# A helical minibinder against Thermosipho protein-glutamate methylesterase

Target, the Thermosipho protein-glutamate methylesterase (possibly a single domain of it): MEKVIIAGSAGSPNNVIKILKINQKLNIPILLCIHFSKNAIENFAHNIKNETGHEVIIVKNPIKLKPAVYLAEGGKDLLLKTSEIVNSGIYKDTKTHPSIEVLLNSIAKLNDKNFHIFILGGLGNDGAKIAKTLEEKGIKFYIEKNPSFEYLTNNFLKNLKYHKILGLEEMKNEIIKINKKRR

Starting binder, 72 residues: MSEEEEEFGRYMRREFERLGLTDQEERIRLYLAEARRYFPGWSEEEIQDFVAETYFDVIDELEEEQRRRRRR

Structure prediction before any mutation:
């Protein structure tokens, strides 16, 4: 089963929603790892559902992945326990949640290359050091073209060789292509 | 977190409120600019890491303060 990760930090919530407006039923899980304030997560989930029609799950317990959009609870992290089981909790002693590093490290421990990782603009370097390991395992990276804040994307780019650099519309089109793949 | 970092957070909450600034991108740009001025010995990497680590907590605190002060 193909899986999509969308990670980022400071940017318009509308950019994530623009990518997710694929005008078709999800056949794949999409995990969002976007730095937000703790109090904004419920509204973000509602906005995604209202604007895209996708099922949105705020992960509170270990759950088997199905075609839906997944968020951590405010102040918590997502990680993959297996290729098919996502969990939520506090897995890193940091102030910024959800941690991209926690999620990407959990993927690095799997024997599964059926991941597509989209990095949006933002601040910091959360998760960037793991990108090389994941790319070497055959996992594909897609980096936002001309983001509002280049720090996060630039830190990921330092560790990648075979990534694609895409605008938001192109990212949406890639998700459409991935969504049409049968697994 | 140091006393200076906590004081900076309070300063930024007051500035966001004084300016009526609510847009996240505009807030983050101001936060970065003020952090550079307030911590002039820090590298750009240190500044943007600090902002990444603290900004959303500052916004949560601002929103909580605003709820407490709202009159009914």
């Amino acid at each position: 089963m193909e899986k999509v990760i969308i990670a980022g930090s400071a940017g318009s919530p509308n950019n994530v929603i623009k990518i997710l407006k694929i005008n078709q039923k999800l056949n794949i899980p999409i995990l969002l790892c976007i730095h937000f304030s703790k109090n904004a997560i419920e509204n973000f989930a509602h906005n995604i559902k209202n604007e895209t029609g996708h099922e949105v799950i705020i992960v509170k317990n270990p759950i088997k992945l199905k075609p839906a959009v997944y968020l951590a609870e405010g102040g918590k992290d997502l990680l993959l326990k297996t290729s098919e089981i996502v969990n939520s909790g506090i897995y890193k002693d940091t102030k910024t949640h959800p941690s991209i590093e926690v999620l990407l490290n959990s993927i690095a421990k799997l024997n599964d290359k059926n991941f597509h990782i989209f990095i949006l603009g933002g601040l910091g370097n959360d998760g960037a050091k793991i990108a090389k390991t994941l790319e070497e395992k055959g996992i594909k990276f897609y980096i936002e073209k001309n983001p509002s804040f280049e720090y996060l994307t630039n830190n990921f780019l330092k560790n990648l060789k075979y990534h694609k650099i895409l605008g938001l519309e192109e990212m949406k089109n890639e998700i459409i292509k991935i969504n049409k793949k049968r697994r | 977190m140091s006393e200076e970092e906590e004081e900076f957070g309070r300063y930024m909450r007051r500035e966001f409120e004084r300016l009526g600034l609510t847009d996240q991108e505009e807030r983050i740009r101001l936060y970065l600019a003020e952090a550079r001025r307030y911590f002039p010995g820090w590298s750009e990497e240190e500044i943007q890491d600090f902002v990444a680590e603290t900004y959303f907590d500052v916004i949560d605190e601002l929103e909580e303060e605003q709820r407490r002060r709202r009159r009914r």

The site consisted mostly of loops. Binder helix 2 laid Glu25, Ile28, Arg29 and Leu32 around target Phe149. Binder helix 3 ran from Gln48, beside target Tyr151, through Val51 and Ala52, over target Leu123, to Phe56 and Asp60, along the target stretch from His35 to Lys38.

All structures and outcomes here were computed with a predictive model, and none was measured.

## Around target Phe149

Step 1 introduced Glu25Ile and Arg29Pro. Set against the starting design, the variant's predicted binding was far inferior. Both original residues had rested on target Phe149 and hydrogen-bonded to target Ser148. The variant could not be placed reliably, so its contacts were unknown. Proline lacks the backbone NH that a helix needs and may have distorted helix 2, but its effect was not isolated.

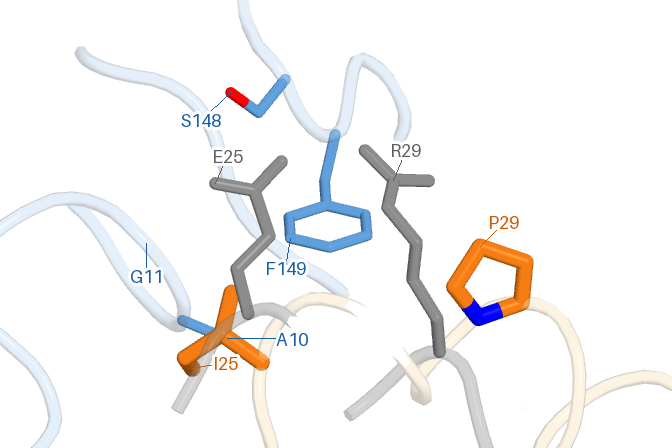
Glu25Ile and Arg29Pro beside target Ala10, Gly11, Ser148 and Phe149, with old side chains in gray, new ones in orange and target residues in blue. Only one of the repeated predictions is pictured each time, with dashes for its possible hydrogen bonds; some don't hold up in repeat predictions, and the text doesn't count them.

Step 2 paired Leu32Glu with Phe56Asn, which produced much weaker modelled binding. Binder Leu32 had touched target Phe149, and binder Phe56 had covered target His35, Phe36 and Ser37. Again, no trustworthy arrangement emerged. Making both side chains polar plausibly removed nonpolar cover from two parts of the site at once. The starting design remained the running best.

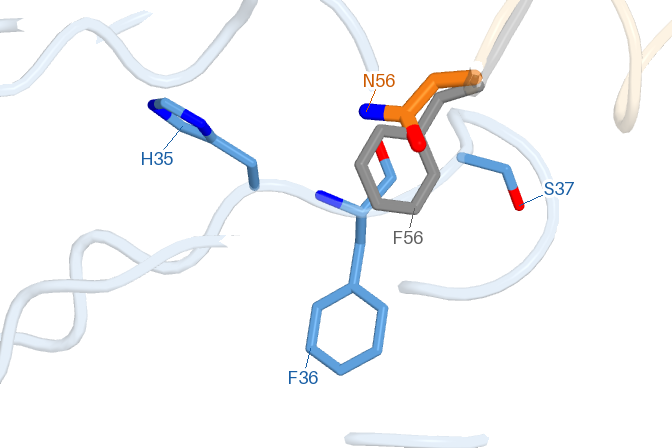
Phe56Asn, overlaid on the earlier design's pose, with target His35, Phe36 and Ser37.

## Target Tyr151 and the Ala10 loop

In step 3, modelling suggested that with Gln24Glu and Gln48Ala the binder gained affinity. Binder Gln24 had hydrogen-bonded to the backbone of target Gly11, which the glutamate only grazed. Binder Ala48 still sat against target Tyr151 but lacked the glutamine's bond to the backbone of target Gly124. Elsewhere, binder Phe56 reached target Ala10, and binder Glu25 lost its bond to target Ser148.

These contacts did not readily explain a gain, although alanine's preference for helices may have helped. Both replacements were carried forward.

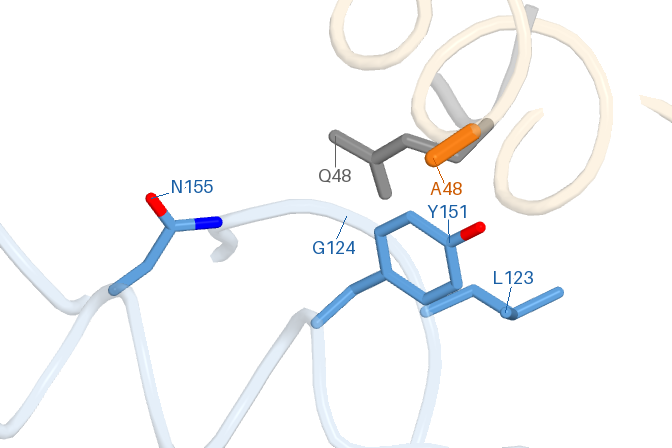
Gln48Ala with target Leu123, Gly124, Tyr151 and Asn155.

Step 4 set Glu6Ala and Ala48Asn against the running best, and predicted binding was about the same. Binder position 6, in helix 1, had no lasting target contact in either form. Binder Asn48 touched target Leu123 and Tyr151 and restored the bond to the backbone of target Gly124. That bond thus seemed to add little, perhaps because polar groups must give up water to form one. Neither replacement was kept.

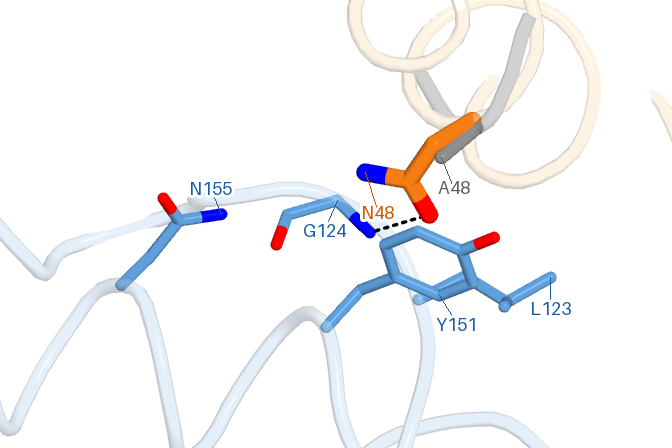
Ala48Asn with target Leu123, Gly124, Tyr151 and Asn155.

Ile28Tyr and Glu44Trp, in step 5, produced much weaker predicted binding. Binder Tyr28 met target Ala10, Leu123 and Phe149, just as isoleucine did in the running best. Binder Glu44 had hydrogen-bonded to target Tyr151, whereas tryptophan merely leaned on it, and binder Phe56 slipped off target Ala10. The missing bond or the bulk of either new ring could have been responsible.

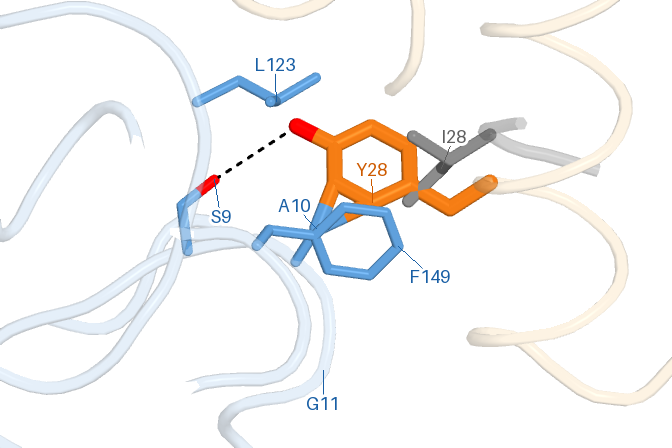
Ile28Tyr with target Ser9, Ala10, Gly11, Leu123 and Phe149.

With Arg36Trp and Glu44Trp in step 6, the binder was modelled as losing affinity. Both original side chains had hydrogen-bonded to target Tyr151, but neither tryptophan held a stable target contact. Binder Phe56 again left target Ala10. A tyrosine hydroxyl can both donate and accept hydrogen bonds, so flexible polar partners probably suited this spot better than large rings.

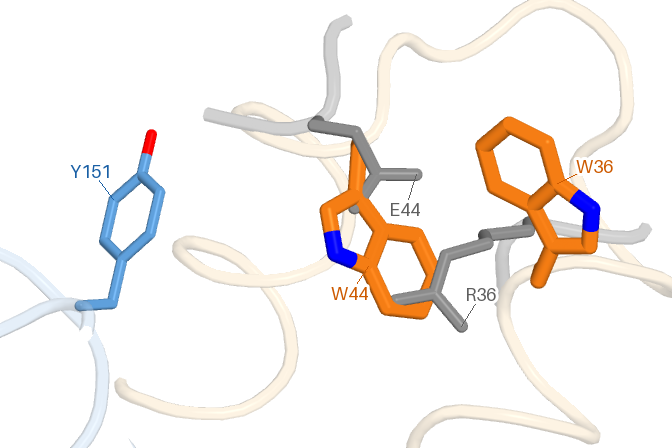
Glu44Trp and Arg36Trp with target Tyr151.

Step 7 combined Ile28Tyr with Phe56Ser, and computed binding was inferior to that of the running best. The tyrosine again kept isoleucine's partners. Binder Ser56 bonded to the backbone of target Phe36 but gave up the phenyl ring's broad contact with target Ala10, His35, Phe36 and Ser37. New contacts elsewhere, including binder Glu24 on target Pro13 and binder Ile59 on target Ser37, evidently did not compensate. Both tyrosine variants had fared poorly, though each carried a second plausible cause.

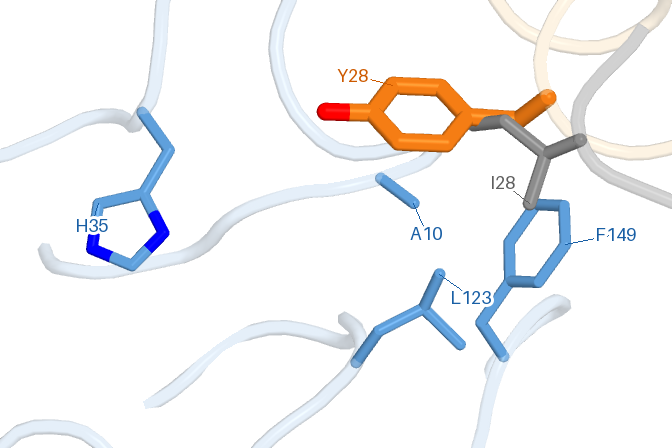
Ile28Tyr with target Ala10, His35, Leu123 and Phe149.

## The flanks near target Ser148 and Lys95

Step 8 brought in Glu25Phe and Arg67Glu, and the result was weaker predicted binding. Binder Phe25 extended the glutamate's contact with target Phe149 to target Gly11 and Ser148. Binder position 67 lost its faint touch on target Asn39, which bonded to binder Glu64 instead. Meanwhile, binder Arg29 lost its bond to the backbone of target Ser148, and binder Glu53 lost a salt bridge to target Lys95. The added aromatic contact may have come at the expense of the fit elsewhere.

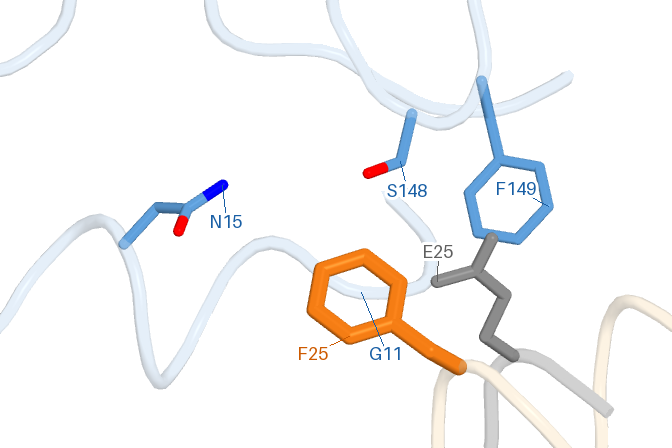
Glu25Phe with target Gly11, Asn15, Ser148 and Phe149.

Modelling of step 9, Asp49His with Glu53Trp, suggested a loss of affinity. Binder Asp49 had brushed target Gly124 and Asn125, while histidine found no consistent partner. Binder Trp53 still lay against target Lys95 but could not pair with its charge. Binder Asp60 also lost its bond to target Ser37, and binder Phe56 its contact with target Ala10. Removing two acids near a lysine may have weakened the electrostatic attraction.

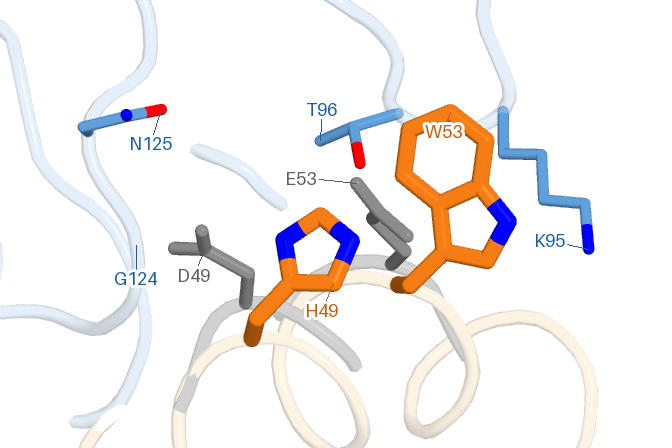
Glu53Trp and Asp49His with target Lys95, Thr96, Gly124 and Asn125.

The step 10 variant, Ile28Leu with Asp49Tyr, was predicted to bind less well than the running best. Binder Leu28 kept target Ala10 and Phe149 but missed target Leu123, and binder Tyr49 only skimmed target Asn125. The backbone of binder Ala52 gained a bond to target Thr96, while binder Glu53 parted from target Lys95 altogether. This hinted at a shift of helix 3, though it could not be assigned to either replacement.

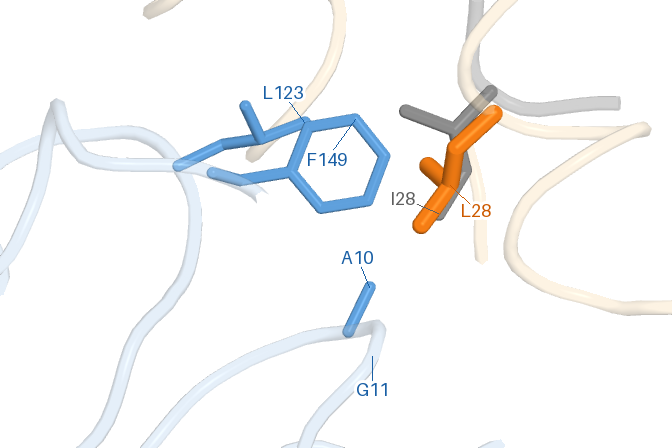
Ile28Leu with target Ala10, Gly11, Leu123 and Phe149.

## Between target Ser9, His35 and Leu123

What Asp49Asn and Ala52Asp produced in step 11 was tighter predicted binding. Binder Asn49 stayed as marginal as the aspartate had been. Binder Ala52 had touched only target Leu123, whereas Asp52 lay against target Leu123 and Gly124 and hydrogen-bonded to target Ser9 and His35. Binder Glu53 picked up target Thr96 and binder Asp60 picked up target Asn39. The salt bridge to target Lys95 was lost, as was binder Phe56's contact with target Ala10.

A short carboxylate is well suited to accepting bonds from serine and histidine, so Asp52 offered a plausible explanation, although it was not introduced alone. Both replacements joined the running best.

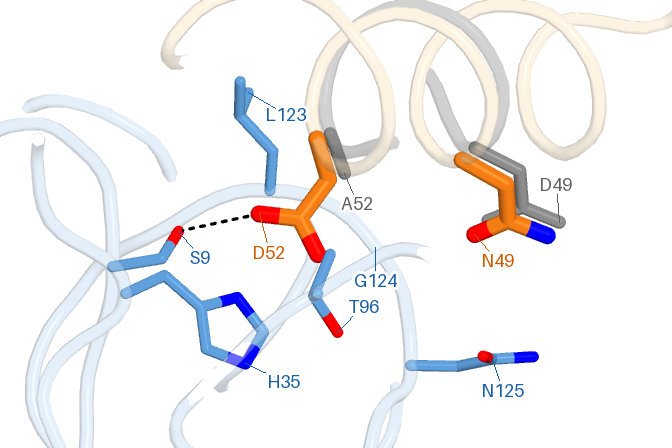
Ala52Asp and Asp49Asn with target Ser9, His35, Thr96, Leu123, Gly124 and Asn125.

Upon Arg29Leu and Asp52Leu in step 12, modelled affinity fell sharply. Binder Leu29 stayed on target Phe149 without bonding to target Ser148. Binder Leu52 fitted against target His35, Thr96 and Leu123 but could not reproduce the aspartate's hydrogen bonds, and binder Glu53 left target Lys95 and Thr96. This supported the idea that polar pairing mattered more than bulk at position 52, although losing the arginine may also have contributed.

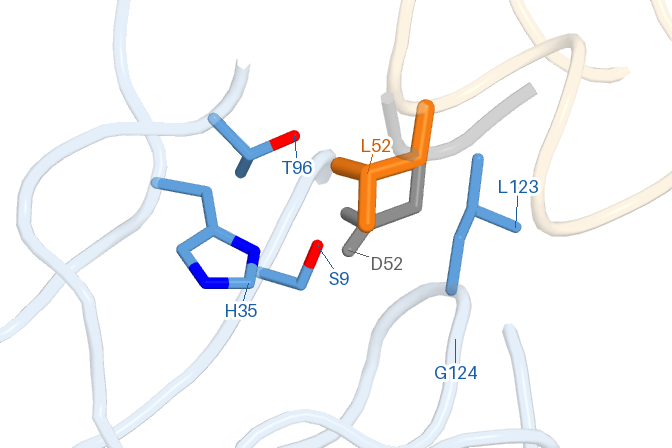
Asp52Leu with target Ser9, His35, Thr96, Leu123 and Gly124.

## Target Ser37 to Asn39, and the face of binder helix 2

Step 13 compared Arg29Ala plus Asp60Pro with the running best, and predicted binding was far inferior. Binder Ala29 hardly reached target Phe149 and made no bond to target Ser148. Binder Asp60 had bonded to target Ser37 and the backbone of target Lys38, near the start of a helix, where a carboxylate is often favorable. Proline only rested on target Ser37, which binder Phe56 no longer touched. Lost contacts on both helices, perhaps with a distorted helix 3, could account for the drop.

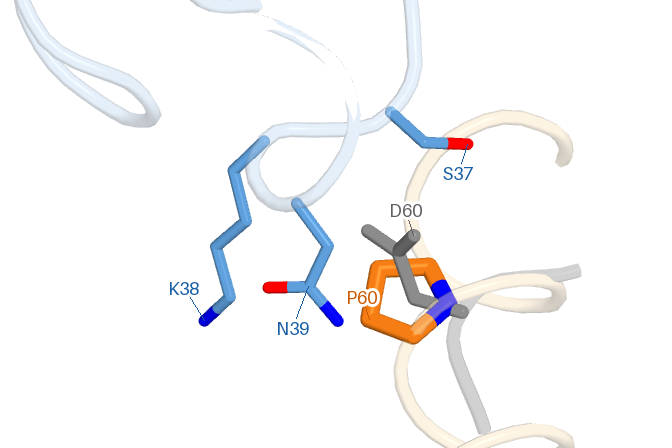
Asp60Pro with target Ser37, Lys38 and Asn39.

Glu25Val and Ala33Glu, in step 14, left computed binding essentially unaltered. Binder Val25 kept target Phe149 and added target Ser148, while binder position 33 stayed out of the interface. Binder Asp52 lost touch with target Gly124, and binder Arg29 lost its bond to target Ser148. That bond therefore looked dispensable, and unlikely by itself to explain the earlier losses. The running best was unchanged.

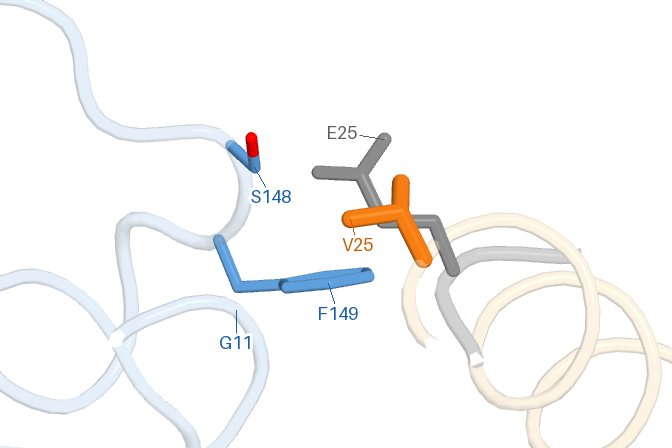
Glu25Val with target Gly11, Ser148 and Phe149.

In step 15, modelling indicated that Glu25Phe and Asp60Leu cost the binder affinity. Binder Phe25 again spread over target Gly11, Ser148 and Phe149, and binder Arg29 again lost its bond. Binder Leu60 touched target Lys38 and Asn39 but had none of the aspartate's hydrogen bonds. Either an oversized residue at position 25 or a nonpolar one at position 60 would fit the earlier results.

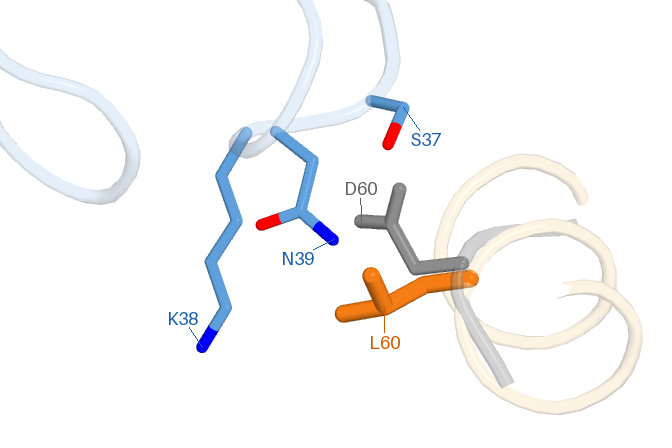
Asp60Leu with target Ser37, Lys38 and Asn39.

Step 16 tried Ile28Ala with Ala33Glu, and predicted binding was practically indistinguishable from that of the running best. Binder Ala28 kept target Phe149 but lost target Ala10, which binder Phe56 now reached. Binder Glu33 made no lasting contact. Binder Asp60 traded its bond to target Ser37 for one to the backbone of target Asn39, and binder Glu53 left target Thr96 and regained its salt bridge to target Lys95. These adjustments may have offset the smaller side chain. The variant was not carried forward.

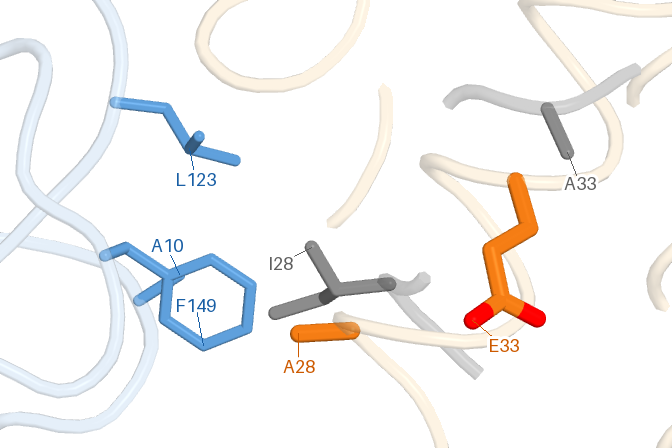
Ile28Ala and Ala33Glu with target Ala10, Leu123 and Phe149.

## The whole interface

The best design overall came from step 11 and carried Gln24Glu, Gln48Ala, Asp49Asn and Ala52Asp. Its interface was modelled with confidence, and its predicted binding was far better than that of the starting design.

Final binder: MSEEEEEFGRYMRREFERLGLTDEEERIRLYLAEARRYFPGWSEEEIANFVDETYFDVIDELEEEQRRRRRR

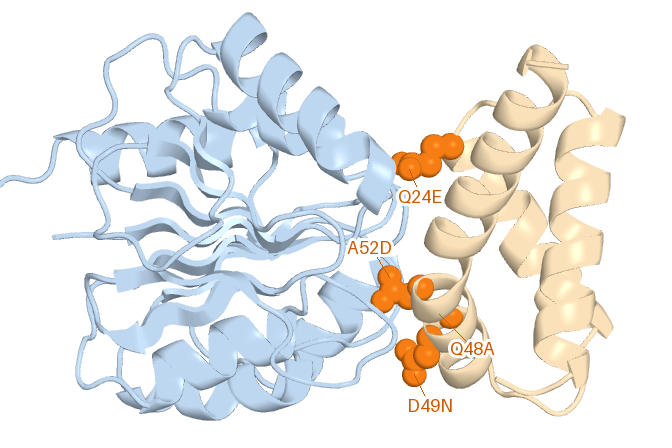
The final complex, with the target in pale blue, the binder in pale orange and the side chains that differ from the start as orange spheres.

The predictions favored a binder that combined nonpolar cover with well-placed polar groups, although paired replacements left each individual preference an inference. On binder helix 3, that meant a short acid at 52 for target Ser9 and His35, an aromatic ring at 56 over target His35 to Ser37, and another short acid at 60 for target Ser37 to Asn39. Binder Val51 covered target Leu123, and binder Glu53 lay by target Lys95. Target Phe149 was best served by binder Leu32, Arg29 and Ile28, and target Tyr151 by the hydrogen-bonding binder residues Arg36 and Glu44.

The predictions left room in the binder for valine at 25, alanine at 28, and alanine or asparagine at 48. They disfavored variants with proline in either contact helix, aromatic rings at 25, 28, 36, 44, 49 or 53, polar replacements at 32 and 56, or leucine in place of the aspartates at 52 and 60.